The target was a MobC family plasmid mobilization relaxosome protein from bacteria.

Target sequence: MANRERDIQVKLRVTQQELDCIHIKMAQLGTSNREAYLRKMAIDGYVLRLDIPQLKEMIHLLRKAGNNINQIAKQVNTTQQLHSQDYHYIQQSLDAIWDKANEILQSLAALK

Starting minibinder sequence: MSLIIFLRGLKAARELAKNKGYMSPEQKKEAIVLIAKMFSGDLSDEEAEKVIDKMVEIIKKVKKKQEEKEKKKKQ

Folding the sequences together gives this model.
């Protein structure tokens, strides 16, 4: 008998609206294989939300950066000058968050 | 906000921050406000998409200006 790599079935129920959303997202990626799409999203997306200390650290960095960027934005909205150090801080903060996000994505790719 | 929308927003925000040298003072101020909305608010996917669209619009204008400047340097 042939060896099946995937020999366990999983069933789920969706509304028509949910199914339509799934198909729209699949079309954006250029895929017609719904089973593979759902499997990848559940594995990669779910791990990002639940299990990774790196995700918690990214959220912490985002909170810190978000508060400070919001204060800079309030200064700018009251027609205050925009200092070069404020741009530098924003750039550094976004780069730190991006680097952490890439670490998370690389870790998930390795789990396959 | 979904992870995919969040990553798109982060990418757009990083592009804005990288290209500050080609932005007018008004574009810099608008960019900071958009970045703040993206990361300090609790946005729905639809709200986040609108913010991303505005950031991409600025990036397009800035990249057009950058391309024009690069061509003049080569002449």
């Amino acid at each position: 008998m042939a060896n099946r790599e995937r020999d366990i079935q999983v069933k789920l129920r969706v509304t028509q609206q949910e199914l339509d959303c799934i198909h729209i997202k699949m079309a954006q990626l250029g895929t017609s294989n719904r089973e593979a799409y759902l499997r990848k999203m559940a594995i990669d997306g779910y791990v990002l939300r639940l299990d990774i200390p790196q995700l918690k650290e990214m959220i912490h960095l985002l909170r810190k950066a978000g508060n400070n960027i919001n204060q800079i934005a309030k200064q700018v909205n009251t027609t205050q000058q925009l200092h070069s150090q404020d741009y530098h801080y924003i750039q550094q903060s976004l780069d730190a968050i991006w680097d952490k996000a890439n670490e998370i994505l690389q870790s998930l790719a390795a789990l396959k | 906000m979904s992870l995919i929308i969040f990553l798109r927003g982060l990418k757009a925000a990083r592009e804005l921050a990288k290209n500050k040298g080609y932005m007018s003072p008004e574009q810099k101020k608008e960019a900071i406000v958009l970045i703040a909305k993206m990361f300090s608010g609790d946005l729905s996917d639809e709200e986040a998409e609108k913010v991303i669209d505005k950031m991409v619009e600025i990036i397009k204008k800035v990249k057009k200006k950058q391309e024009e400047k690069e061509k003049k340097k080569k002449q």

All structures and outcomes described here were predicted by a model, and none was measured experimentally.

The first variant introduced F6Q/I32Y/F39I into the binder, and predicted binding was weaker than for the starting design. It made an aromatic position on helix 1 polar, while enlarging one hydrophobic side chain on helix 2 and shrinking another. Neither design could be placed reliably on the target, so contacts offered no explanation.

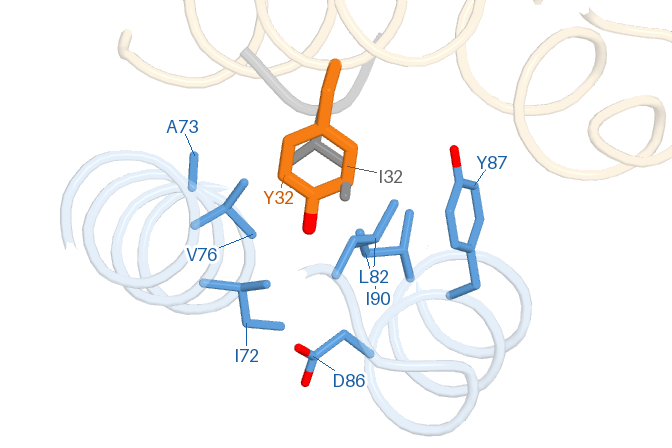
Binder mutation I32Y near target I72, A73, L82 and Y87, with the old side chain in gray, the new one in orange and target residues in blue. Each close-up shows one of several predicted models, with close polar atoms joined by dashes; the text counts only contacts that most of the models share.

F6L/L7E, also made from the starting design, was predicted to be deleterious. Removing a ring and adding a charge made the beginning of helix 1 less hydrophobic, but the binding mode was still uncertain and no particular interaction could be blamed.

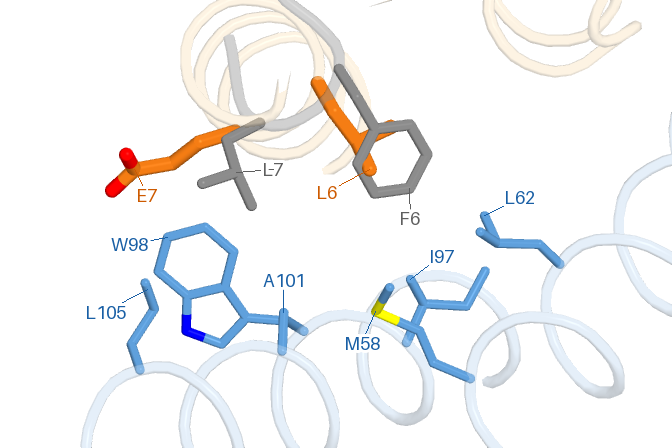
F6L/L7E with target M58, L62, W98 and L105.

The variant R14K/K28S was inferior by the score, leaving the starting design as the running best. It kept a positive charge at binder position 14 and removed one at position 28. Again there was no dependable complex to interpret.

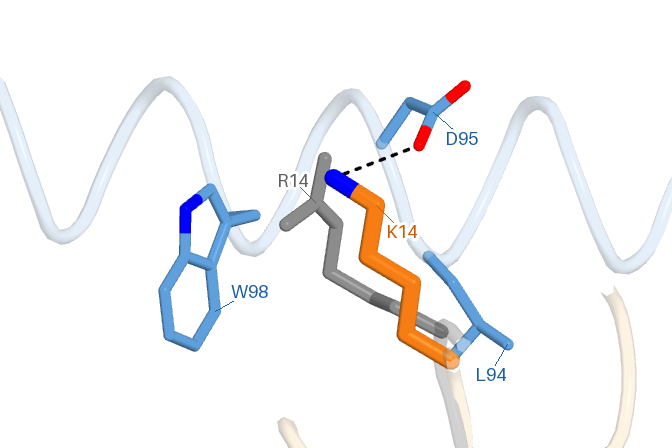
R14K beside target L94, D95 and W98.

With L3F/I32V, predicted binding was far stronger, and this variant became the running best. A defined interface now appeared: F3 on binder helix 1 lay against target M58, while V32 on helix 2 sat among target I72, A73, L82, Y87 and I90. An aromatic ring pairs well with methionine, and valine, one carbon smaller than isoleucine, may have fitted the hydrophobic cluster more easily. The two contributions could not be separated.

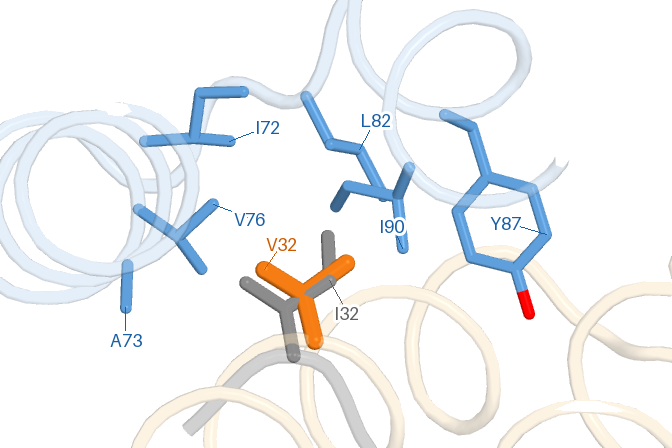
I32V among target I72, A73, L82, Y87 and I90.

On this new background, L7Y/K11R was predicted to be neutral and was not retained. Binder L7 had only grazed target W98 and A101, whereas tyrosine packed against both, reached target L105 and hydrogen-bonded to target N102. Arginine at binder position 11 also met target W98 more fully than lysine had, and binder K29 gained contact with target L82. These additional contacts brought no clear advantage.

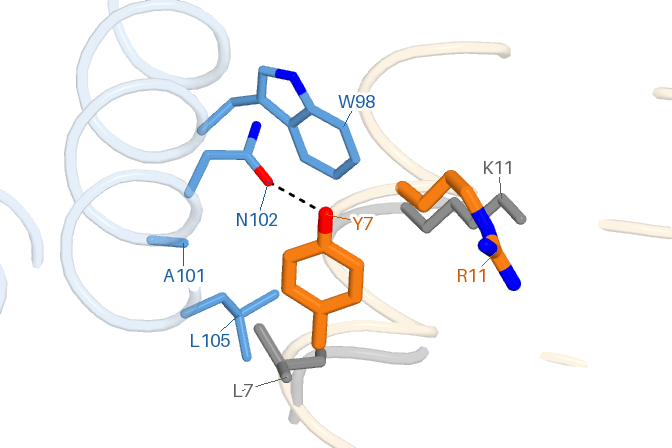
L7Y/K11R with target W98, A101, N102 and L105.

L10R/K28W made predicted binding much weaker. In the running best, binder L10 rested on target L94, I97 and W98, and binder K28 lay against target Y87; the variant had no well-defined placement. Burying a charge in the hydrophobic patch around position 10 was a plausible cause, although the bulky tryptophan could also have contributed.

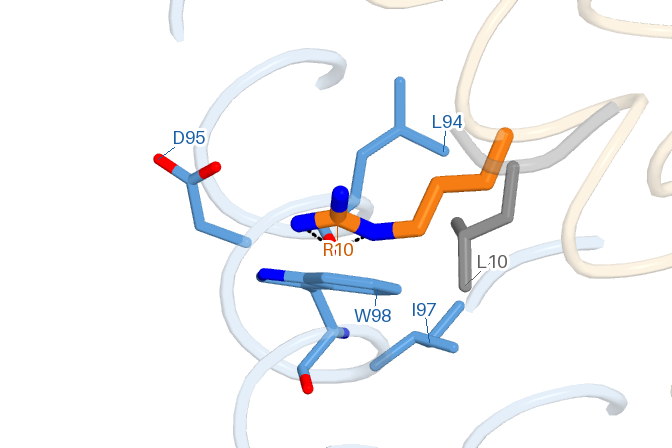
L10R near target L94, D95, I97 and W98.

The adjacent helix 2 mutations I35V/A36Q were predicted to be strongly deleterious. Both original residues had contacted target I69, with binder I35 extending to target I90 and L94, and after mutation the complex became uncertain. Valine offered less nonpolar surface, while glutamine may have been too long and polar for the space occupied by alanine.

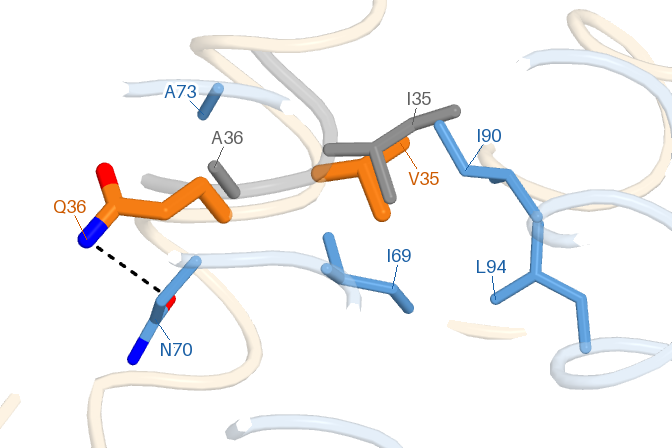
I35V/A36Q with target I69, N70, A73, I90 and L94.

A13L/F39N was far inferior by the score. Binder A13 and F39 had approached target L94 from different helices, and F39 also touched target L62. The variant could not be positioned with confidence. Leucine may have crowded a close approach, and asparagine may have been a poor partner for two leucines, but neither effect was isolated.

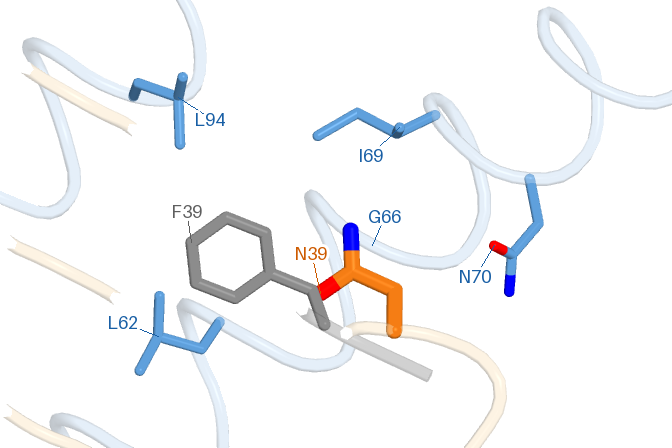
F39N near target L62, G66, I69 and L94.

For V32L/I35V, predicted binding was much weaker. The packing of binder V32 and I35 across target I69, I72, I90 and their neighbours gave way to an unresolved binding mode. Because both replacements were hydrophobic, the result suggested that this surface was sensitive to side-chain size and branching.

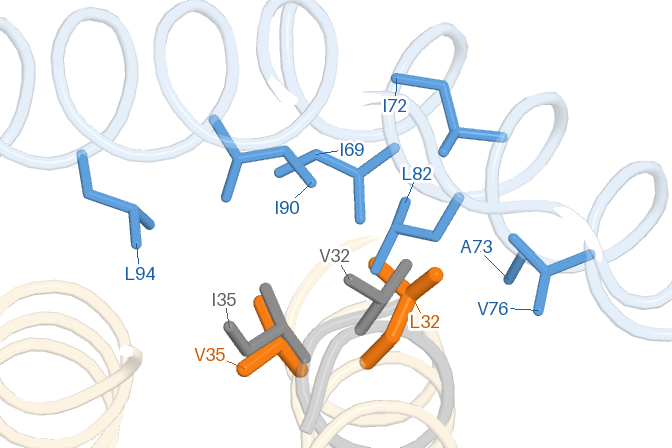
V32L/I35V among target I69, I72, L82, I90 and L94.

The pair R14T/A36V was predicted to be highly deleterious. Binder R14 had lain along target L94 and W98 while forming a salt bridge with target D95, and threonine could supply neither that reach nor that charge. Valine also added bulk where binder A36 met target I69. Either change might have accounted for the loss of a reliable complex.

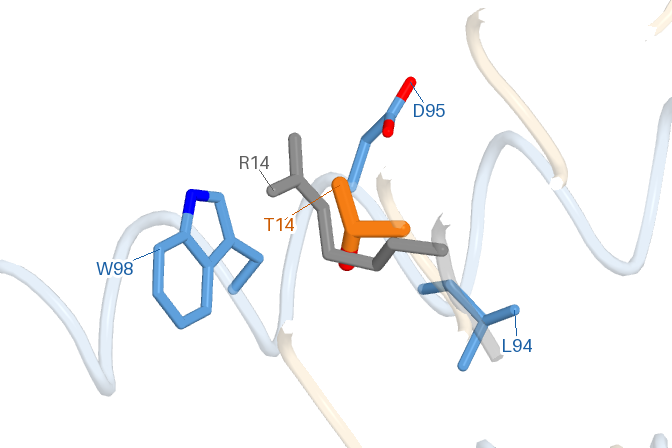
R14T beside target L94, D95 and W98.

L7I/R14E/V33P was far inferior to the running best by the score, and its position on the target was uncertain. Binder L7 and V33 had made only marginal contacts, but glutamate replaced the salt-bridge partner of target D95 with a like charge. Repulsion was one possible explanation; another was that proline, which lacks a backbone hydrogen-bond donor, disrupted binder helix 2.

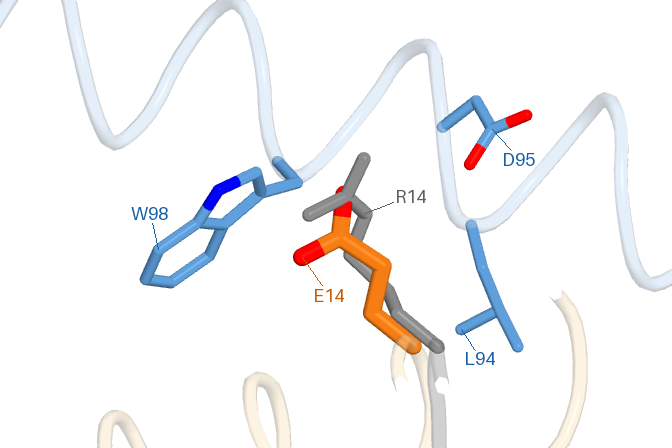
R14E with target L94, D95 and W98.

L16V/A17G/I35W left predicted binding essentially unchanged and was not carried forward. Tryptophan at binder position 35 kept contact with target I90 and L94 but exchanged target I69 for Y87, which binder V32 no longer reached. Binder position 16 traded a backbone hydrogen bond to target Y87 for a glancing contact, while position 17 traded packing on target Q91 for a backbone hydrogen bond. A large aromatic residue was thus tolerated at position 35, at least alongside two smaller residues on helix 1.

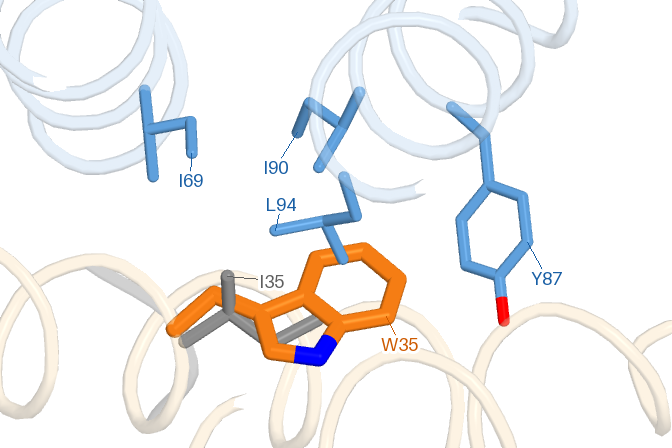
I35W among target I69, Y87, I90 and L94.

A17P/I35V was predicted to be deleterious. Proline contacted target Y87 as well as Q91, but may have strained binder helix 1. The shorter valine lost target I90, and binder A36 lost target I69. Since a defined complex survived here, I35V alone was probably not the whole cause of the larger losses in the earlier variants containing it.

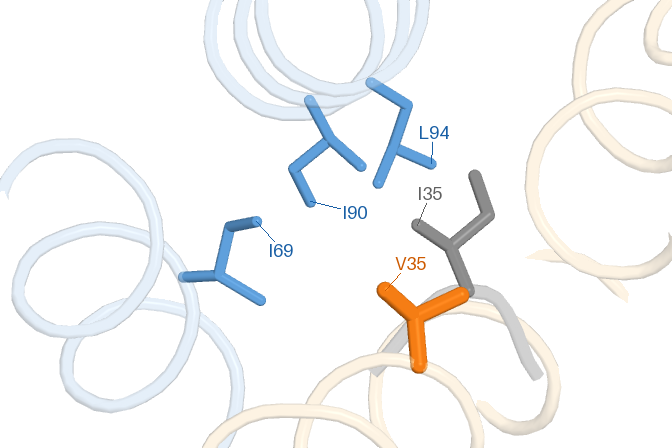
I35V beside target I69, I90 and L94.

With K20W/V32I/V33I, predicted binding was weaker. Tryptophan added target L82 to the Y87 contact made by binder K20, but binder I32 lost target Y87 and I90, and I33 made no consistent contact. Elsewhere, binder K29 moved from target Q80 to N77, binder A36 gained target N70, and the hydrogen bonds to target Y87 and Q80 disappeared. A poorer fit of isoleucine at position 32 was plausible, though not established.

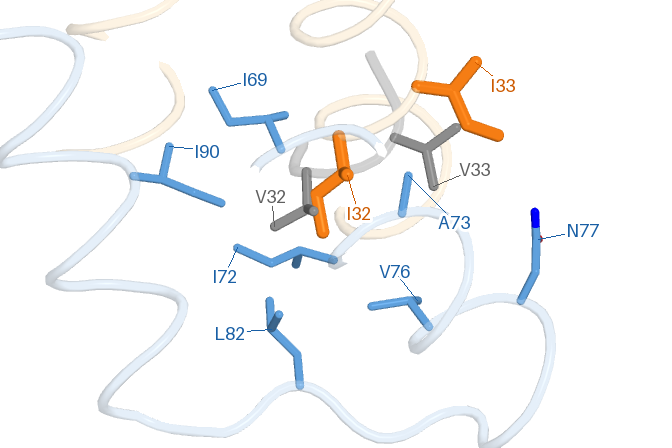
V32I/V33I with target I72, A73, N77, L82 and I90.

R14V/K28R/K29L was predicted to be severely deleterious, and no dependable placement remained. It removed the arginine that paired with target D95, along with binder K29, which had packed on target V76 and Q80 and hydrogen-bonded to the Q80 backbone. Neither valine nor leucine could reproduce these polar interactions, which may have mattered more than the charge-preserving change beside target Y87.

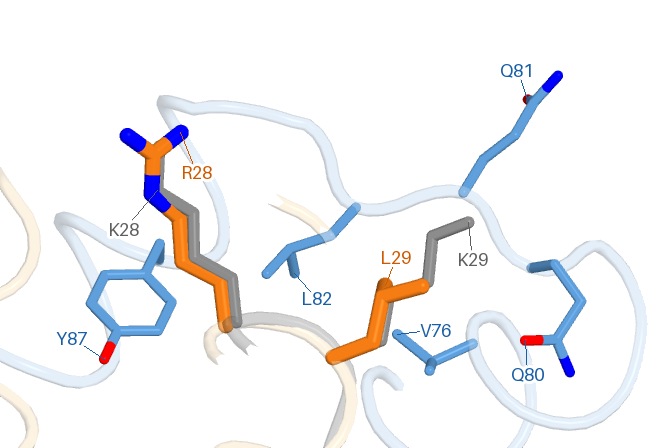
K28R/K29L near target V76, Q80, L82 and Y87.

K20F/V33N was superior by the score and became the running best. Whereas binder K20 had touched only target Y87, phenylalanine packed against L82, Y87 and I90. Binder V33 had merely brushed target A73 and N77, but asparagine hydrogen-bonded to N77. Each replacement thus appeared to match its surroundings, one hydrophobic and one polar, although their effects were not separable. Nearby, the hydrogen bond from the binder L16 backbone to target Y87 gave way to one between binder A17 and target Q91. Binder K28 also gained target L82, and binder K29 left target Q80 for N77.

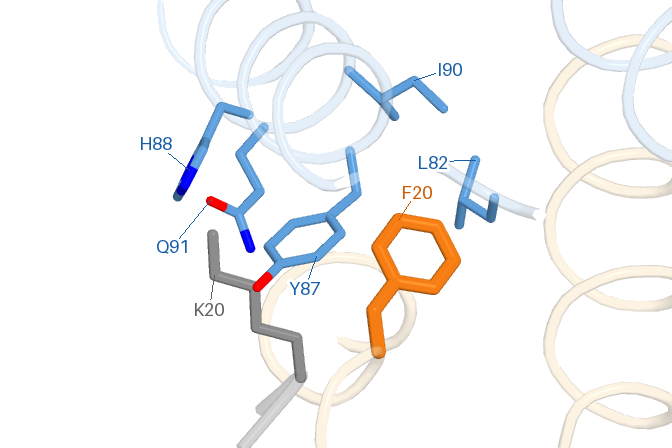
K20F among target L82, Y87, I90 and Q91.

Adding G21E/F39L/S40T was predicted to be beneficial, and all three mutations entered the running best. Binder G21 and S40 had lacked consistent contacts, whereas E21 packed against target Y87 and T40 against target G66. Leucine at binder position 39 kept target L94 and exchanged L62 for G66, while binder L10 lost target L94. Glycine leaves an exposed hollow on a helix, which leucine and threonine may have covered well, but the gain could equally have involved E21.

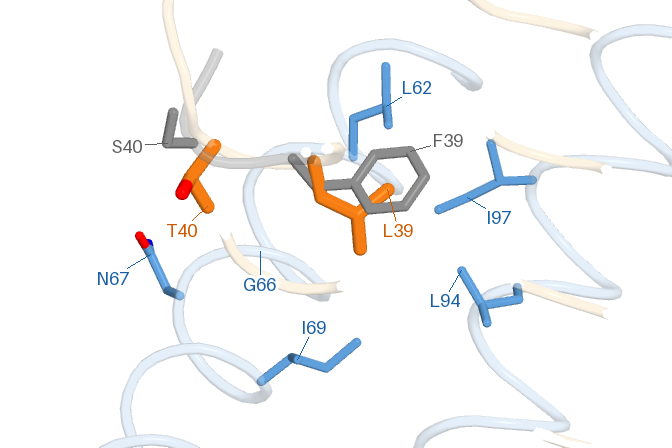
F39L/S40T with target L62, G66, N67 and L94.

K11Q/Q27E was predicted to be neutral, so the running best stood. Glutamine at binder position 11 lay against target W98 as lysine did, and position 27 had no lasting target contact with either residue. The shift toward negative charge appeared to matter little at these sites.

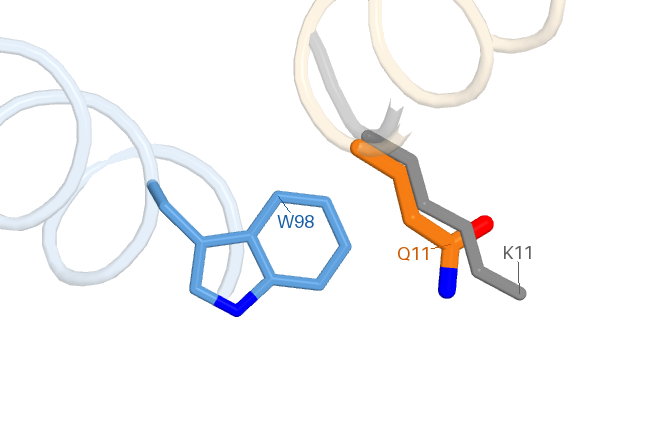
K11Q beside target W98.

The variant K11Q/P25K was about equal to the running best by the score and was not retained. Binder position 11 again kept its contact with target W98, and lysine at position 25 only skimmed target Q80, as proline had. The similar contacts were consistent with the similar outcome.

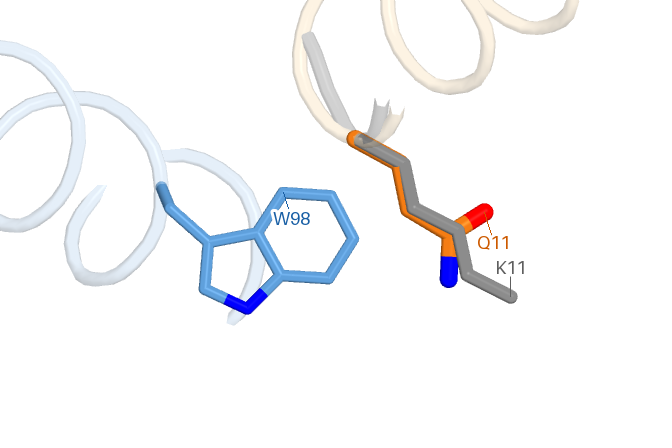
Binder mutation K11Q shown with target W98.

The best design overall carried L3F/K20F/G21E/I32V/V33N/F39L/S40T. Its interface was confidently modelled, and its predicted binding was far stronger than that of the starting design.

Final sequence: MSFIIFLRGLKAARELAKNFEYMSPEQKKEAVNLIAKMLTGDLSDEEAEKVIDKMVEIIKKVKKKQEEKEKKKKQ

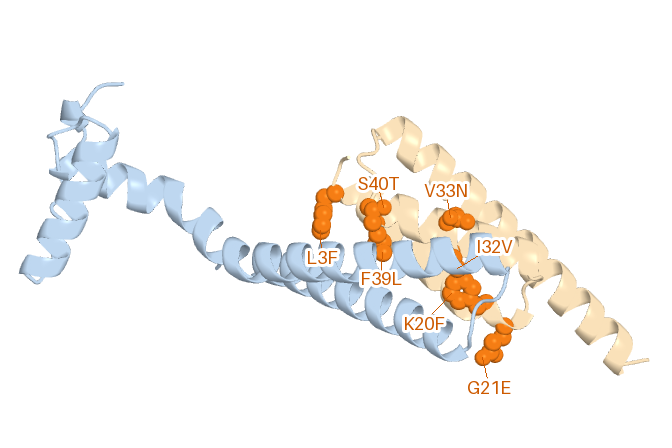
The final complex, with the target in pale blue, the binder in pale orange and side chains differing from the start as orange spheres.

Taken together, the predictions favored two binder helices covering a long hydrophobic surface of the target. On helix 1, aromatic or aliphatic residues F3, F6, L7 and L10 covered target M58, L62, I97, W98 and L105, the small A13 approached target L94, and F20 met target L82, Y87 and I90. On helix 2, the favored set comprised a compact valine at position 32 among target I72, A73, L82 and I90, a hydrophobic residue larger than valine at 35, alanine at 36 against target I69, and leucine and threonine at 39 and 40 over target G66.

Polar binder residues completed the modelled interface: R14 paired with target D95, N33 hydrogen-bonded to target N77, K29 lay along target V76 and N77, and E21 and K28 contacted target Y87. Binder positions 11, 25 and 27 tolerated the replacements tried. The predictions disfavored variants that replaced binder R14, put charged or amide side chains at positions 6, 10 or 39, enlarged A13, V32 or A36, or introduced proline within a helix. Because every variant combined mutations, these preferences remained inferences, but they pointed to matched size and polarity as a better guide than added contacts alone.